Side-chain chemistry of a nanobody against a viral NADAR domain

A surface of mixed charge is a demanding thing to bind, since its polar groups need new partners when they give up water. The site studied here, on a NADAR domain-containing protein from an unclassified Weaselvirus, set acidic and basic side chains among small nonpolar patches, mostly on loops and helices. Every structure and effect on binding was a model's estimate, presumably reasonable but never measured.

Target sequence: MFRKENFFLSNFYPARVEYEGKVYETSEHAFQAAKTLDEDEREWVRLADGPKEAKARGRKVTLRPDWDERIATKQMAKILKSKFSDPELREKLLATGGKTLIEGNYWHDNKWGVCLCEKCPGEGTNTLGMILSMIRMMIKNAS

Starting nanobody: DVQLQASGGGSVQAGGSLRLSCVASQNISSFISMGWYRQVPGSQRERVALILDKSLEYAGSVEGRFTISRDNAKNSIYLQMNNLKPEDSAVYYCRANKRRIYWGQGTQVTVSS

The two are predicted to dock like this:
């Protein structure tokens, strides 16, 4: 989990995200809304009181017909590019230098991060960390 | 840093009205969102109203009675509270989201039956 000075890397961090013509308060709100094509459900998720509530609402939306791991990864990449277009967040991301960015957890999420529990061998794909590293590289090369 | 100054609280009888104001130290047009929260002792703060871009959202318990509004020229948001009930008694806080969450100092609202 991204915490303390690295909390800005978390999907729960308060950050302006523009996604498909709407503004979201966190990348978590935007990601959960992206799971549905129903505009009323998207608005319901967008207006959630905090990212925890957005995630809870995202479990209840009508999943878009094409929702799978590939589409989820594509939407997350779009969302995080928007988040890190903010100059202050861009500078904070660059300041992590060449450090490996790993989103650790203890609830067996080995897709977006790496589960650090004793039963998981530390073989998560860390997709969130990979996307963040890609965006860091893209920002560095554009400057 | 953003500073928020909330005001307009007070005591009223049930059925009365109050208007809360929150003045920001910076141009609020640059903020992601602003809103009002309230807290009774022993409970967590709960969101009462939100402005997010052009969208407004209210807690179900206040919908139809409270109205949030924004005046960019005065760097202010307001909460018009009509038909007040004793259960609306709380400390009300202004909240702004600009890359960080900022809170104003609370203003007490007391509604007596």
């Amino acid at each position: 989990m991204f915490r303390k000075e690295n909390f800005f890397l978390s999907n729960f961090y308060p950050a302006r995200v523009e996604y498909e013509g709407k503004v979201y308060e966190t990348s978590e709100h935007a990601f959960q809304a992206a799971k549905t094509l129903d505009e009323d459900e998207r608005e319901w998720v967008r207006l959630a009181d905090g990212p925890k509530e957005a995630k809870a609402r995202g479990r209840k939306v009508t999943l878009r017909p094409d929702w799978d791991e590939r589409i989820a990864t594509k939407q997350m990449a779009k969302i995080l590019k928007s988040k890190f277009s903010d100059p202050e967040l861009r500078e904070k991301l660059l300041a992590t230098g060449g450090k490996t960015l790993i989103e650790g957890n203890y609830w067996h999420d080995n897709k977006w991060g790496v589960c650090l529990c004793e039963k998981c061998p530390g073989e998560g794909t860390n997709t969130l960390g990979m996307i963040l590293s890609m965006i860091r590289m893209m920002i560095k090369n554009a400057s | 840093d953003v500073q928020l100054q909330a005001s307009g609280g007070g005591s009223v009888q049930a059925g009365g009205s109050l208007r809360l104001s929150c003045v920001a130290s910076q141009n609020i047009s640059s903020f992601i969102s602003m809103g009002w929260y309230r807290q009774v002792p022993g409970s967590q703060r709960e969101r009462v109203a939100l402005i997010l871009d052009k969208s407004l959202e209210y807690a179900g318990s206040v919908e139809g009675r409270f109205t949030i509004s924004r005046d960019n020229a005065k760097n202010s948001i307001y909460l018009q509270m009509n038909n007040l009930k004793p259960e609306d008694s709380a400390v009300y806080y202004c909240r702004a989201n600009k890359r960080r969450i900022y809170w104003g100092q609370g203003t007490q609202v007391t509604v007596s039956s």

Numbering ran sequentially along each chain, without an antibody scheme. Initially, the binder's Ser33 (CDR1), Arg95 and Asn97 (CDR3) converged on the target's Glu25. CDR2 lay against the target's Val23 and helical Glu43, Arg46 and Leu47, while binder Arg99 reached the target's Asp86 and Glu88. A script chose the swaps, and each step was compared with the reference, the best design up to that point.

The prediction for the first step, Ile32 to Glu with Glu57 to Ser, was strongly unfavorable to binding. Ile32 had rested on the target's Ala15, Arg16 and Glu25, and Glu57, in CDR2, on its Leu47. The variant could not be placed reliably, leaving the cause open.

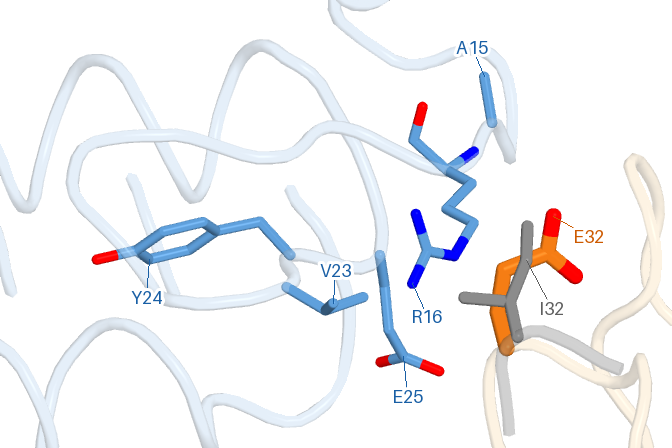
Ile32 to Glu near the target's Ala15, Arg16 and Glu25, with the old side chain gray, the new one orange and target residues blue. The close-ups each come from a single predicted structure, whose polar contacts are dashed; the text counts only contacts that most of the models share.

Ser33 to Asn with Asn97 to Phe seemed, in the model, highly unfavorable. Both original side chains had hydrogen-bonded to the target's Glu25. Changing them together may have disturbed that network, but no dependable complex emerged to show it.

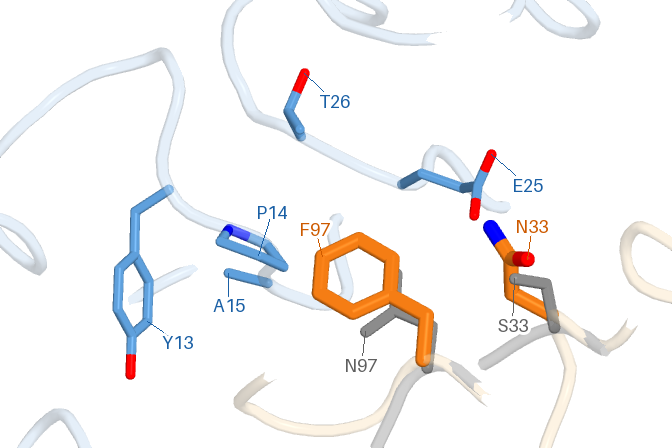
Ser33 to Asn and Asn97 to Phe, laid onto the earlier pose, near the target's Pro14, Ala15 and Glu25.

With Ser33 to Tyr and Leu52 to Pro, predicted binding was greatly diminished, and the pose became uncertain. Leu52, in CDR2, had covered the target's Glu25, Arg46 and Leu47. Proline might have distorted that loop, or tyrosine crowded the space beside Glu25.

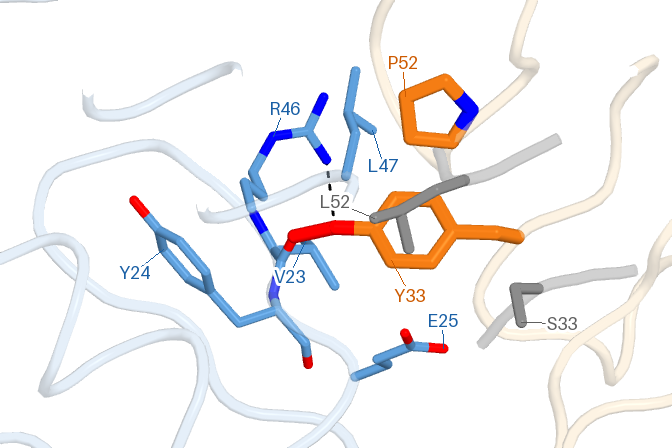
Ser33 to Tyr and Leu52 to Pro beside the target's Glu25, Arg46 and Leu47.

Carrying Glu57 to Ile and Arg95 to Phe, the binder was expected to bind far worse. No credible pose was found. Isoleucine might have suited the target's Leu47, but phenylalanine could not replace the salt bridge from Arg95 to the target's Glu25.

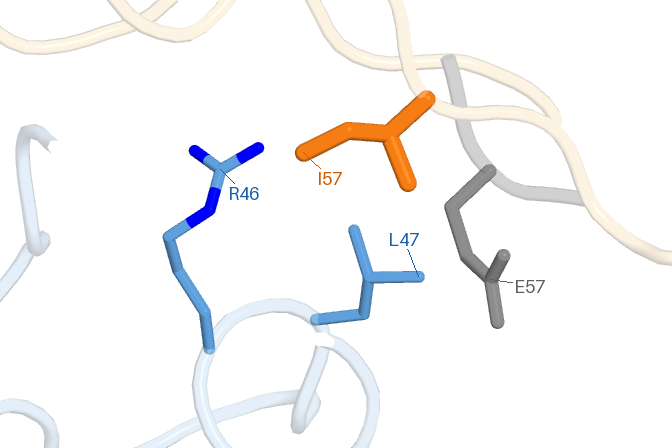
Glu57 to Ile beside the target's Arg46 and Leu47.

Leu56 to Thr with Asn97 to Phe shifted computed binding favorably, and this design became the reference. Position 56, in CDR2, had no lasting target contact with either residue. Phe97 exchanged the hydrogen bond to the target's Glu25 for packing against Pro14, Ala15 and Glu25, so burial of nonpolar surface was the likelier, though unisolated, cause. The binder's Asp53 also gained a salt bridge to the target's Arg46, while Ile32 drew away from Ala15 and Glu25.

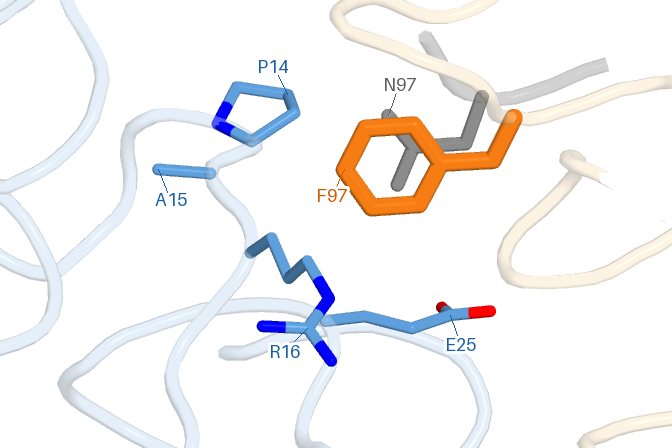
Asn97 to Phe beside the target's Pro14, Ala15, Arg16 and Glu25.

For Arg95 to Lys with Arg99 to Gly, the predicted effect was very unfavorable. Lys95 kept its charge yet only grazed the target's Glu25, and Gly99 gave up a salt bridge to the target's Glu88. The binder's Ser55 also lost its hydrogen bond to Arg46. Arginine's reach and broad hydrogen-bonding head may have mattered beyond charge alone.

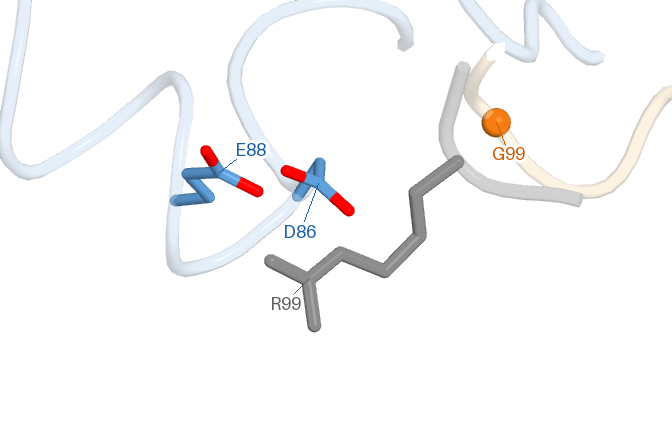
Arg99 to Gly near the target's Asp86 and Glu88.

Ile32 to Glu, Asp53 to Gly and Glu57 to Ser together appeared favorable in the model, and all were carried forward. Glu32 added a salt bridge to the packing on the target's Arg16 and reached Val23, while Ser57 stayed on Leu47. Phe97 also settled against Arg16. Against this, Gly53 surrendered the bridge to the target's Arg46, and the binder's Tyr37 and Ser55 lost hydrogen bonds to Asp49 and Arg46, respectively. Two of these swaps had fared badly in the first step, so their value apparently depended on Gly53 or on the Thr56 and Phe97 already present.

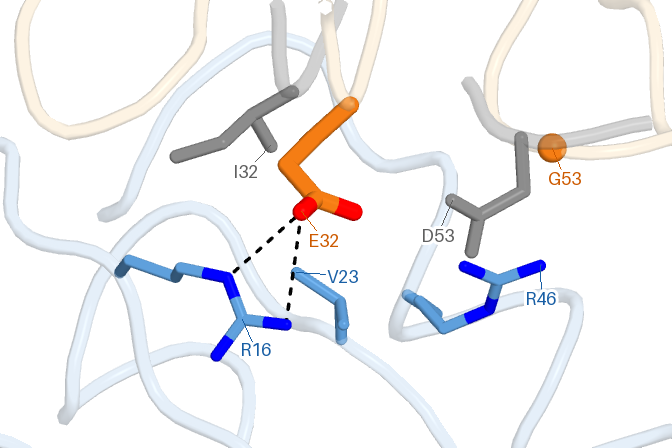
Ile32 to Glu and Asp53 to Gly with the target's Arg16, Val23 and Arg46.

With Glu32 to Asp, Leu50 to Ser and Thr56 to Ile, modelled binding was diminished. Asp32 preserved the bridge to the target's Arg16, but CDR2 positions 50 and 56 lost their faint contacts, and Ser57 left the target's Leu47. The binder's framework Arg47 also approached the target's Arg57. Looser packing and charge repulsion could both have contributed.

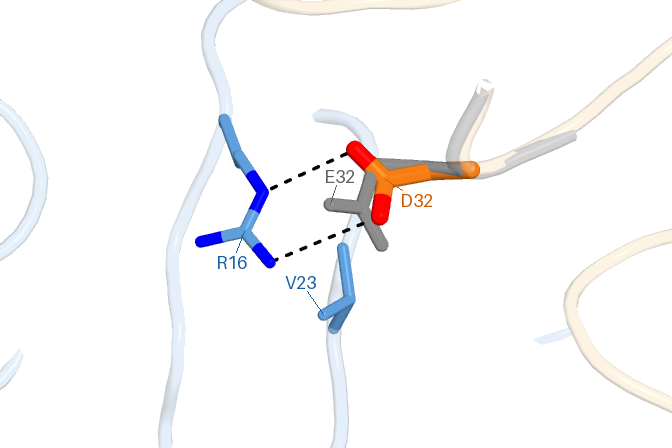
Glu32 to Asp beside the target's Arg16 and Val23.

Bearing Leu52 to Ile and Arg95 to Tyr, the binder was predicted to bind much worse, and its placement was unresolved. Tyrosine removed the charge facing the target's Glu25, while isoleucine, branching nearer the backbone, may have fitted Arg46 and Leu47 less well.

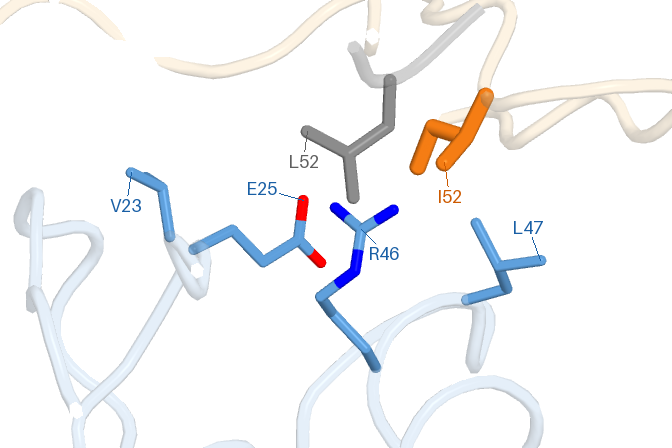
Leu52 to Ile near the target's Glu25, Arg46 and Leu47.

Leu50 to Tyr, Arg95 to Gln and Phe97 to Tyr moved computed binding sharply downward, leaving no trustworthy pose. Neutral glutamine could not form the salt bridge to the target's Glu25. The tyrosines added bulk near the same residue, but their share of the loss was unknown.

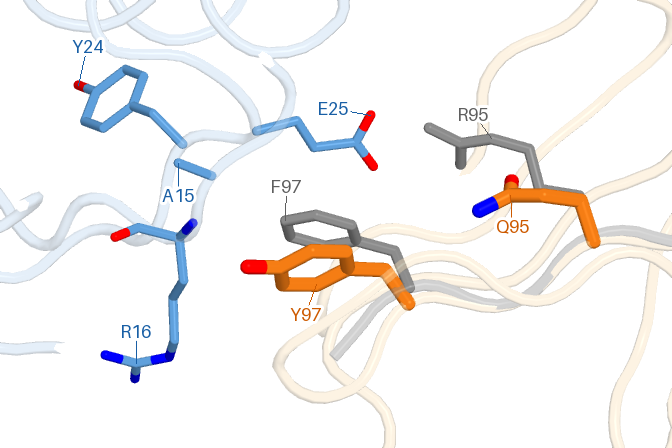
Phe97 to Tyr and Arg95 to Gln, laid onto the earlier pose, near the target's Ala15, Arg16 and Glu25.

The forecast for Glu32 to Phe, Leu52 to Ile and Ser55 to Ala was strongly unfavorable. These swaps removed the acid paired with the target's Arg16 and the hydroxyl bonded to its Glu43, and reshaped the side chain on Arg46 and Leu47. Without a settled complex, the effects could not be separated.

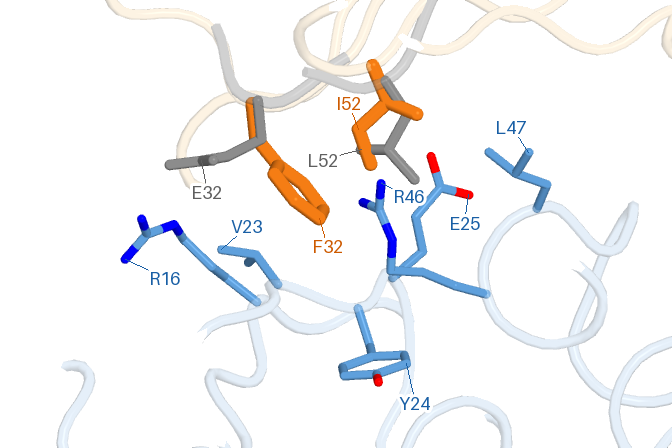
Glu32 to Phe and Leu52 to Ile near the target's Arg16, Val23, Arg46 and Leu47.

Ser33 to Arg with Arg99 to Tyr seemed very detrimental to predicted binding, and the model placed the binder only doubtfully. Arginine may have been too long for the position where serine had bonded to the target's Glu25, and tyrosine forfeited a salt bridge, by then made to the target's Asp86.

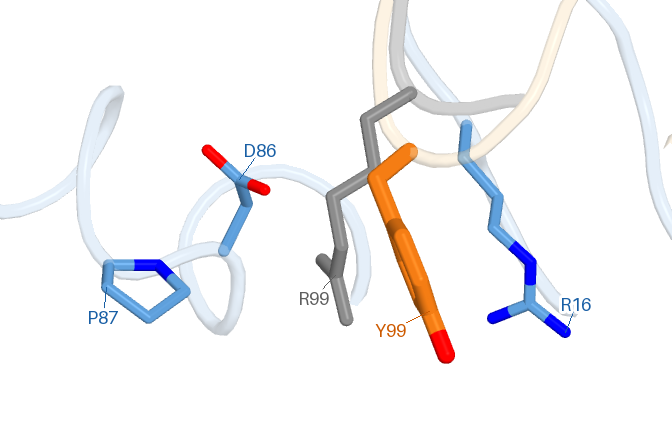
Arg99 to Tyr near the target's Arg16, Asp86 and Pro87.

With Leu52 to Lys, Arg95 to His and Phe97 to Asp, expected binding fell steeply, and no convincing pose remained. Plausibly, lysine brought like charge toward the target's Arg46 and aspartate toward its Glu25, while the shorter, mostly neutral histidine replaced the Arg95 bridge poorly.

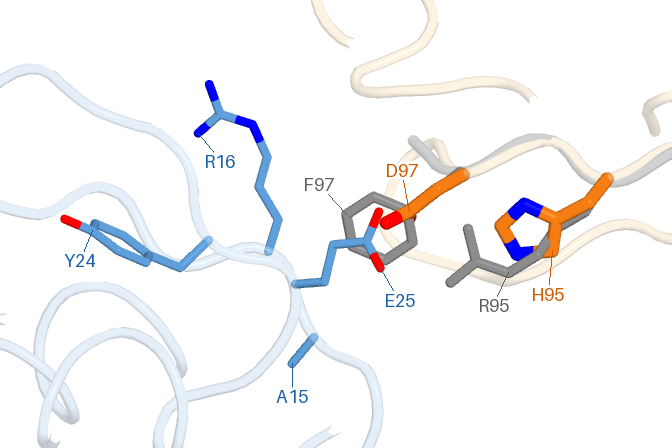
Phe97 to Asp and Arg95 to His, laid onto the earlier pose, near the target's Ala15, Arg16 and Glu25.

Carrying Ser57 to Asp, Phe97 to Asn and Lys98 to Leu, the binder was computed to bind far worse. Asp57 still lay on the target's Leu47, and Leu98, in CDR3, lost only a marginal contact with Arg16. Asn97 merely brushed the target's Pro14 and Glu25, so the missing ring against Ala15 and Arg16 was the most evident explanation.

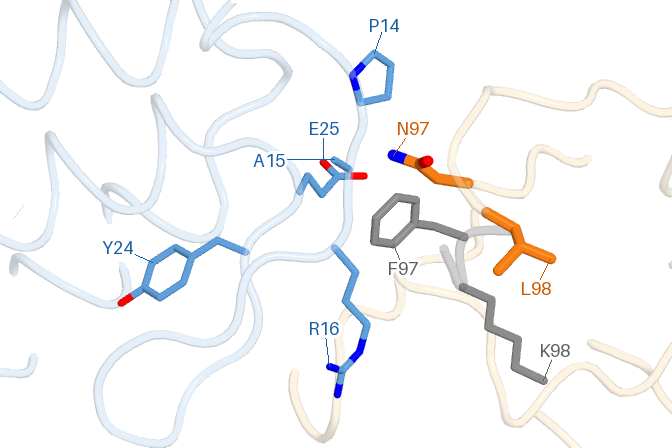
Phe97 to Asn and Lys98 to Leu near the target's Pro14, Ala15, Arg16 and Glu25.

Phe31 to Ile with Ser33 to Asn shifted predicted binding upward and gave a new reference. Position 31, in CDR1, stayed clear of the target, whereas Asn33 both hydrogen-bonded to and packed against Glu25. The binder's Arg47 gained a salt bridge to that glutamate, Leu52 closed against it, and Ser55 recovered its bond to the target's Arg46. These gains apparently outweighed some lost packing by Glu32 and Phe97. Asn33 and Phe97 had fared poorly together in the second step, again suggesting that their surroundings mattered.

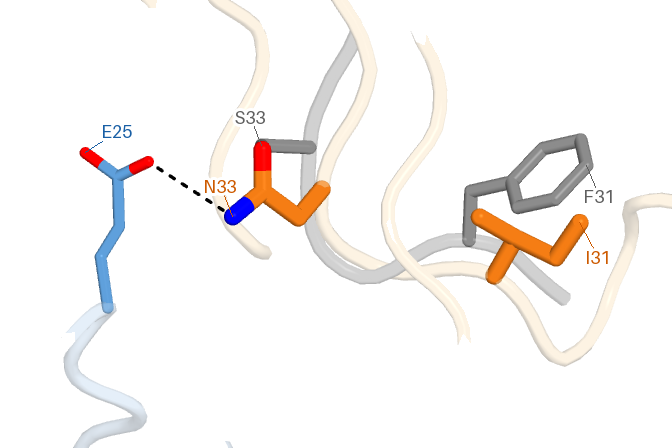
Ser33 to Asn and Phe31 to Ile, with the target's Glu25.

The computed effect of Glu32 to Ile, Asn33 to Ser and Phe97 to Asn was highly unfavorable, with no reliable placement. The swaps removed the bridge to the target's Arg16, the amide on Glu25 and the ring over Pro14 and Ala15. All restored starting residues, which perhaps no longer suited a binder changed elsewhere.

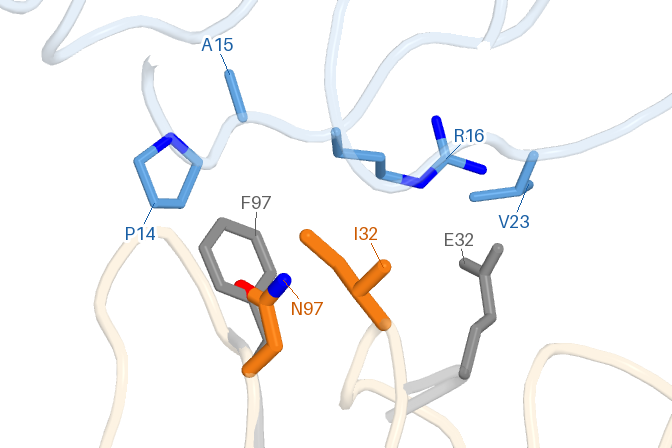
Glu32 to Ile and Phe97 to Asn, laid onto the earlier pose, near the target's Pro14, Ala15, Arg16 and Val23.

Thr56 to Ile with Ser57 to Asp appeared strongly unfavorable in the prediction. Ile56 lost a light contact with the target's Leu47, and Asp57 traded packing on Leu47 for a salt bridge to Arg46. The binder adopted a different pose, so the new ion pair may have come at the expense of the established fit.

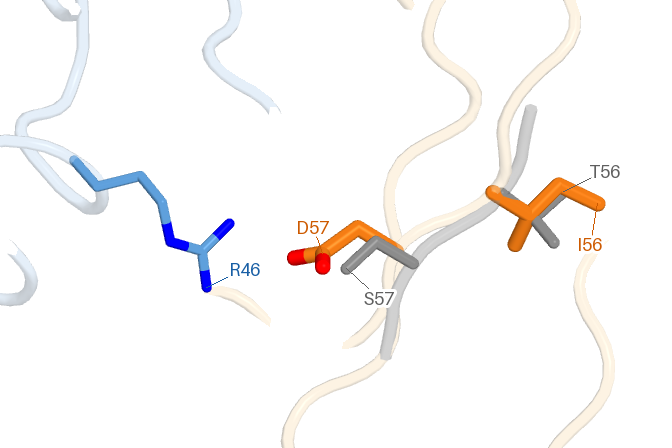
Ser57 to Asp and Thr56 to Ile with the target's Arg46, the old binder laid onto the new pose.

The best design overall was the reference formed by Phe31 to Ile and Ser33 to Asn, which also retained Glu32, Gly53, Thr56, Ser57 and Phe97. It was predicted to bind far better than the starting nanobody, with a confidently modelled interface.

Final sequence: DVQLQASGGGSVQAGGSLRLSCVASQNISSIENMGWYRQVPGSQRERVALILGKSTSYAGSVEGRFTISRDNAKNSIYLQMNNLKPEDSAVYYCRAFKRRIYWGQGTQVTVSS

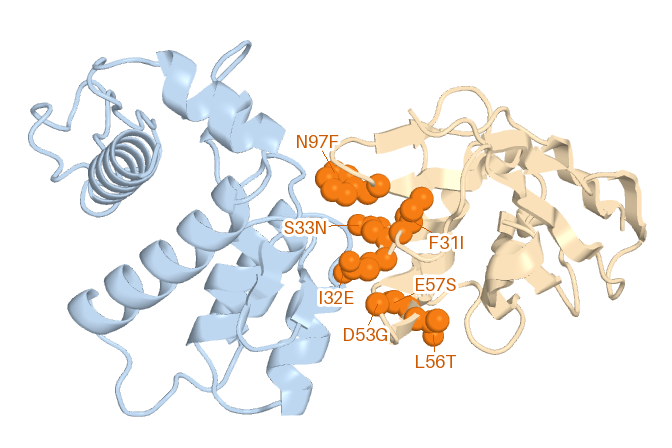
The final complex, with the target pale blue, the binder pale orange and side chains differing from the start as orange spheres.

The predictions favored surrounding the target's Glu25 with the binder's Arg95, Arg47 and Asn33. On one flank they favored an acid at binder position 32 for the target's Arg16, and phenylalanine at 97 over Pro14, Ala15 and Arg16, with Ile101 also on Pro14. On the other, the target's helical Glu43, Arg46 and Leu47 were best met by the binder's nonpolar Leu52 and small, polar Ser55 and Ser57. The target's Asp86 and Glu88 took positive partners, the binder's Arg99 and Arg100.

The predictions disfavored every variant that replaced Arg95, Leu52 or Arg99, and those with a bulky residue at 33, isoleucine at 56 or aspartate at 57. Because swaps always came in groups, these preferences were inferred from recurring patterns, and they applied most securely in the final design's setting.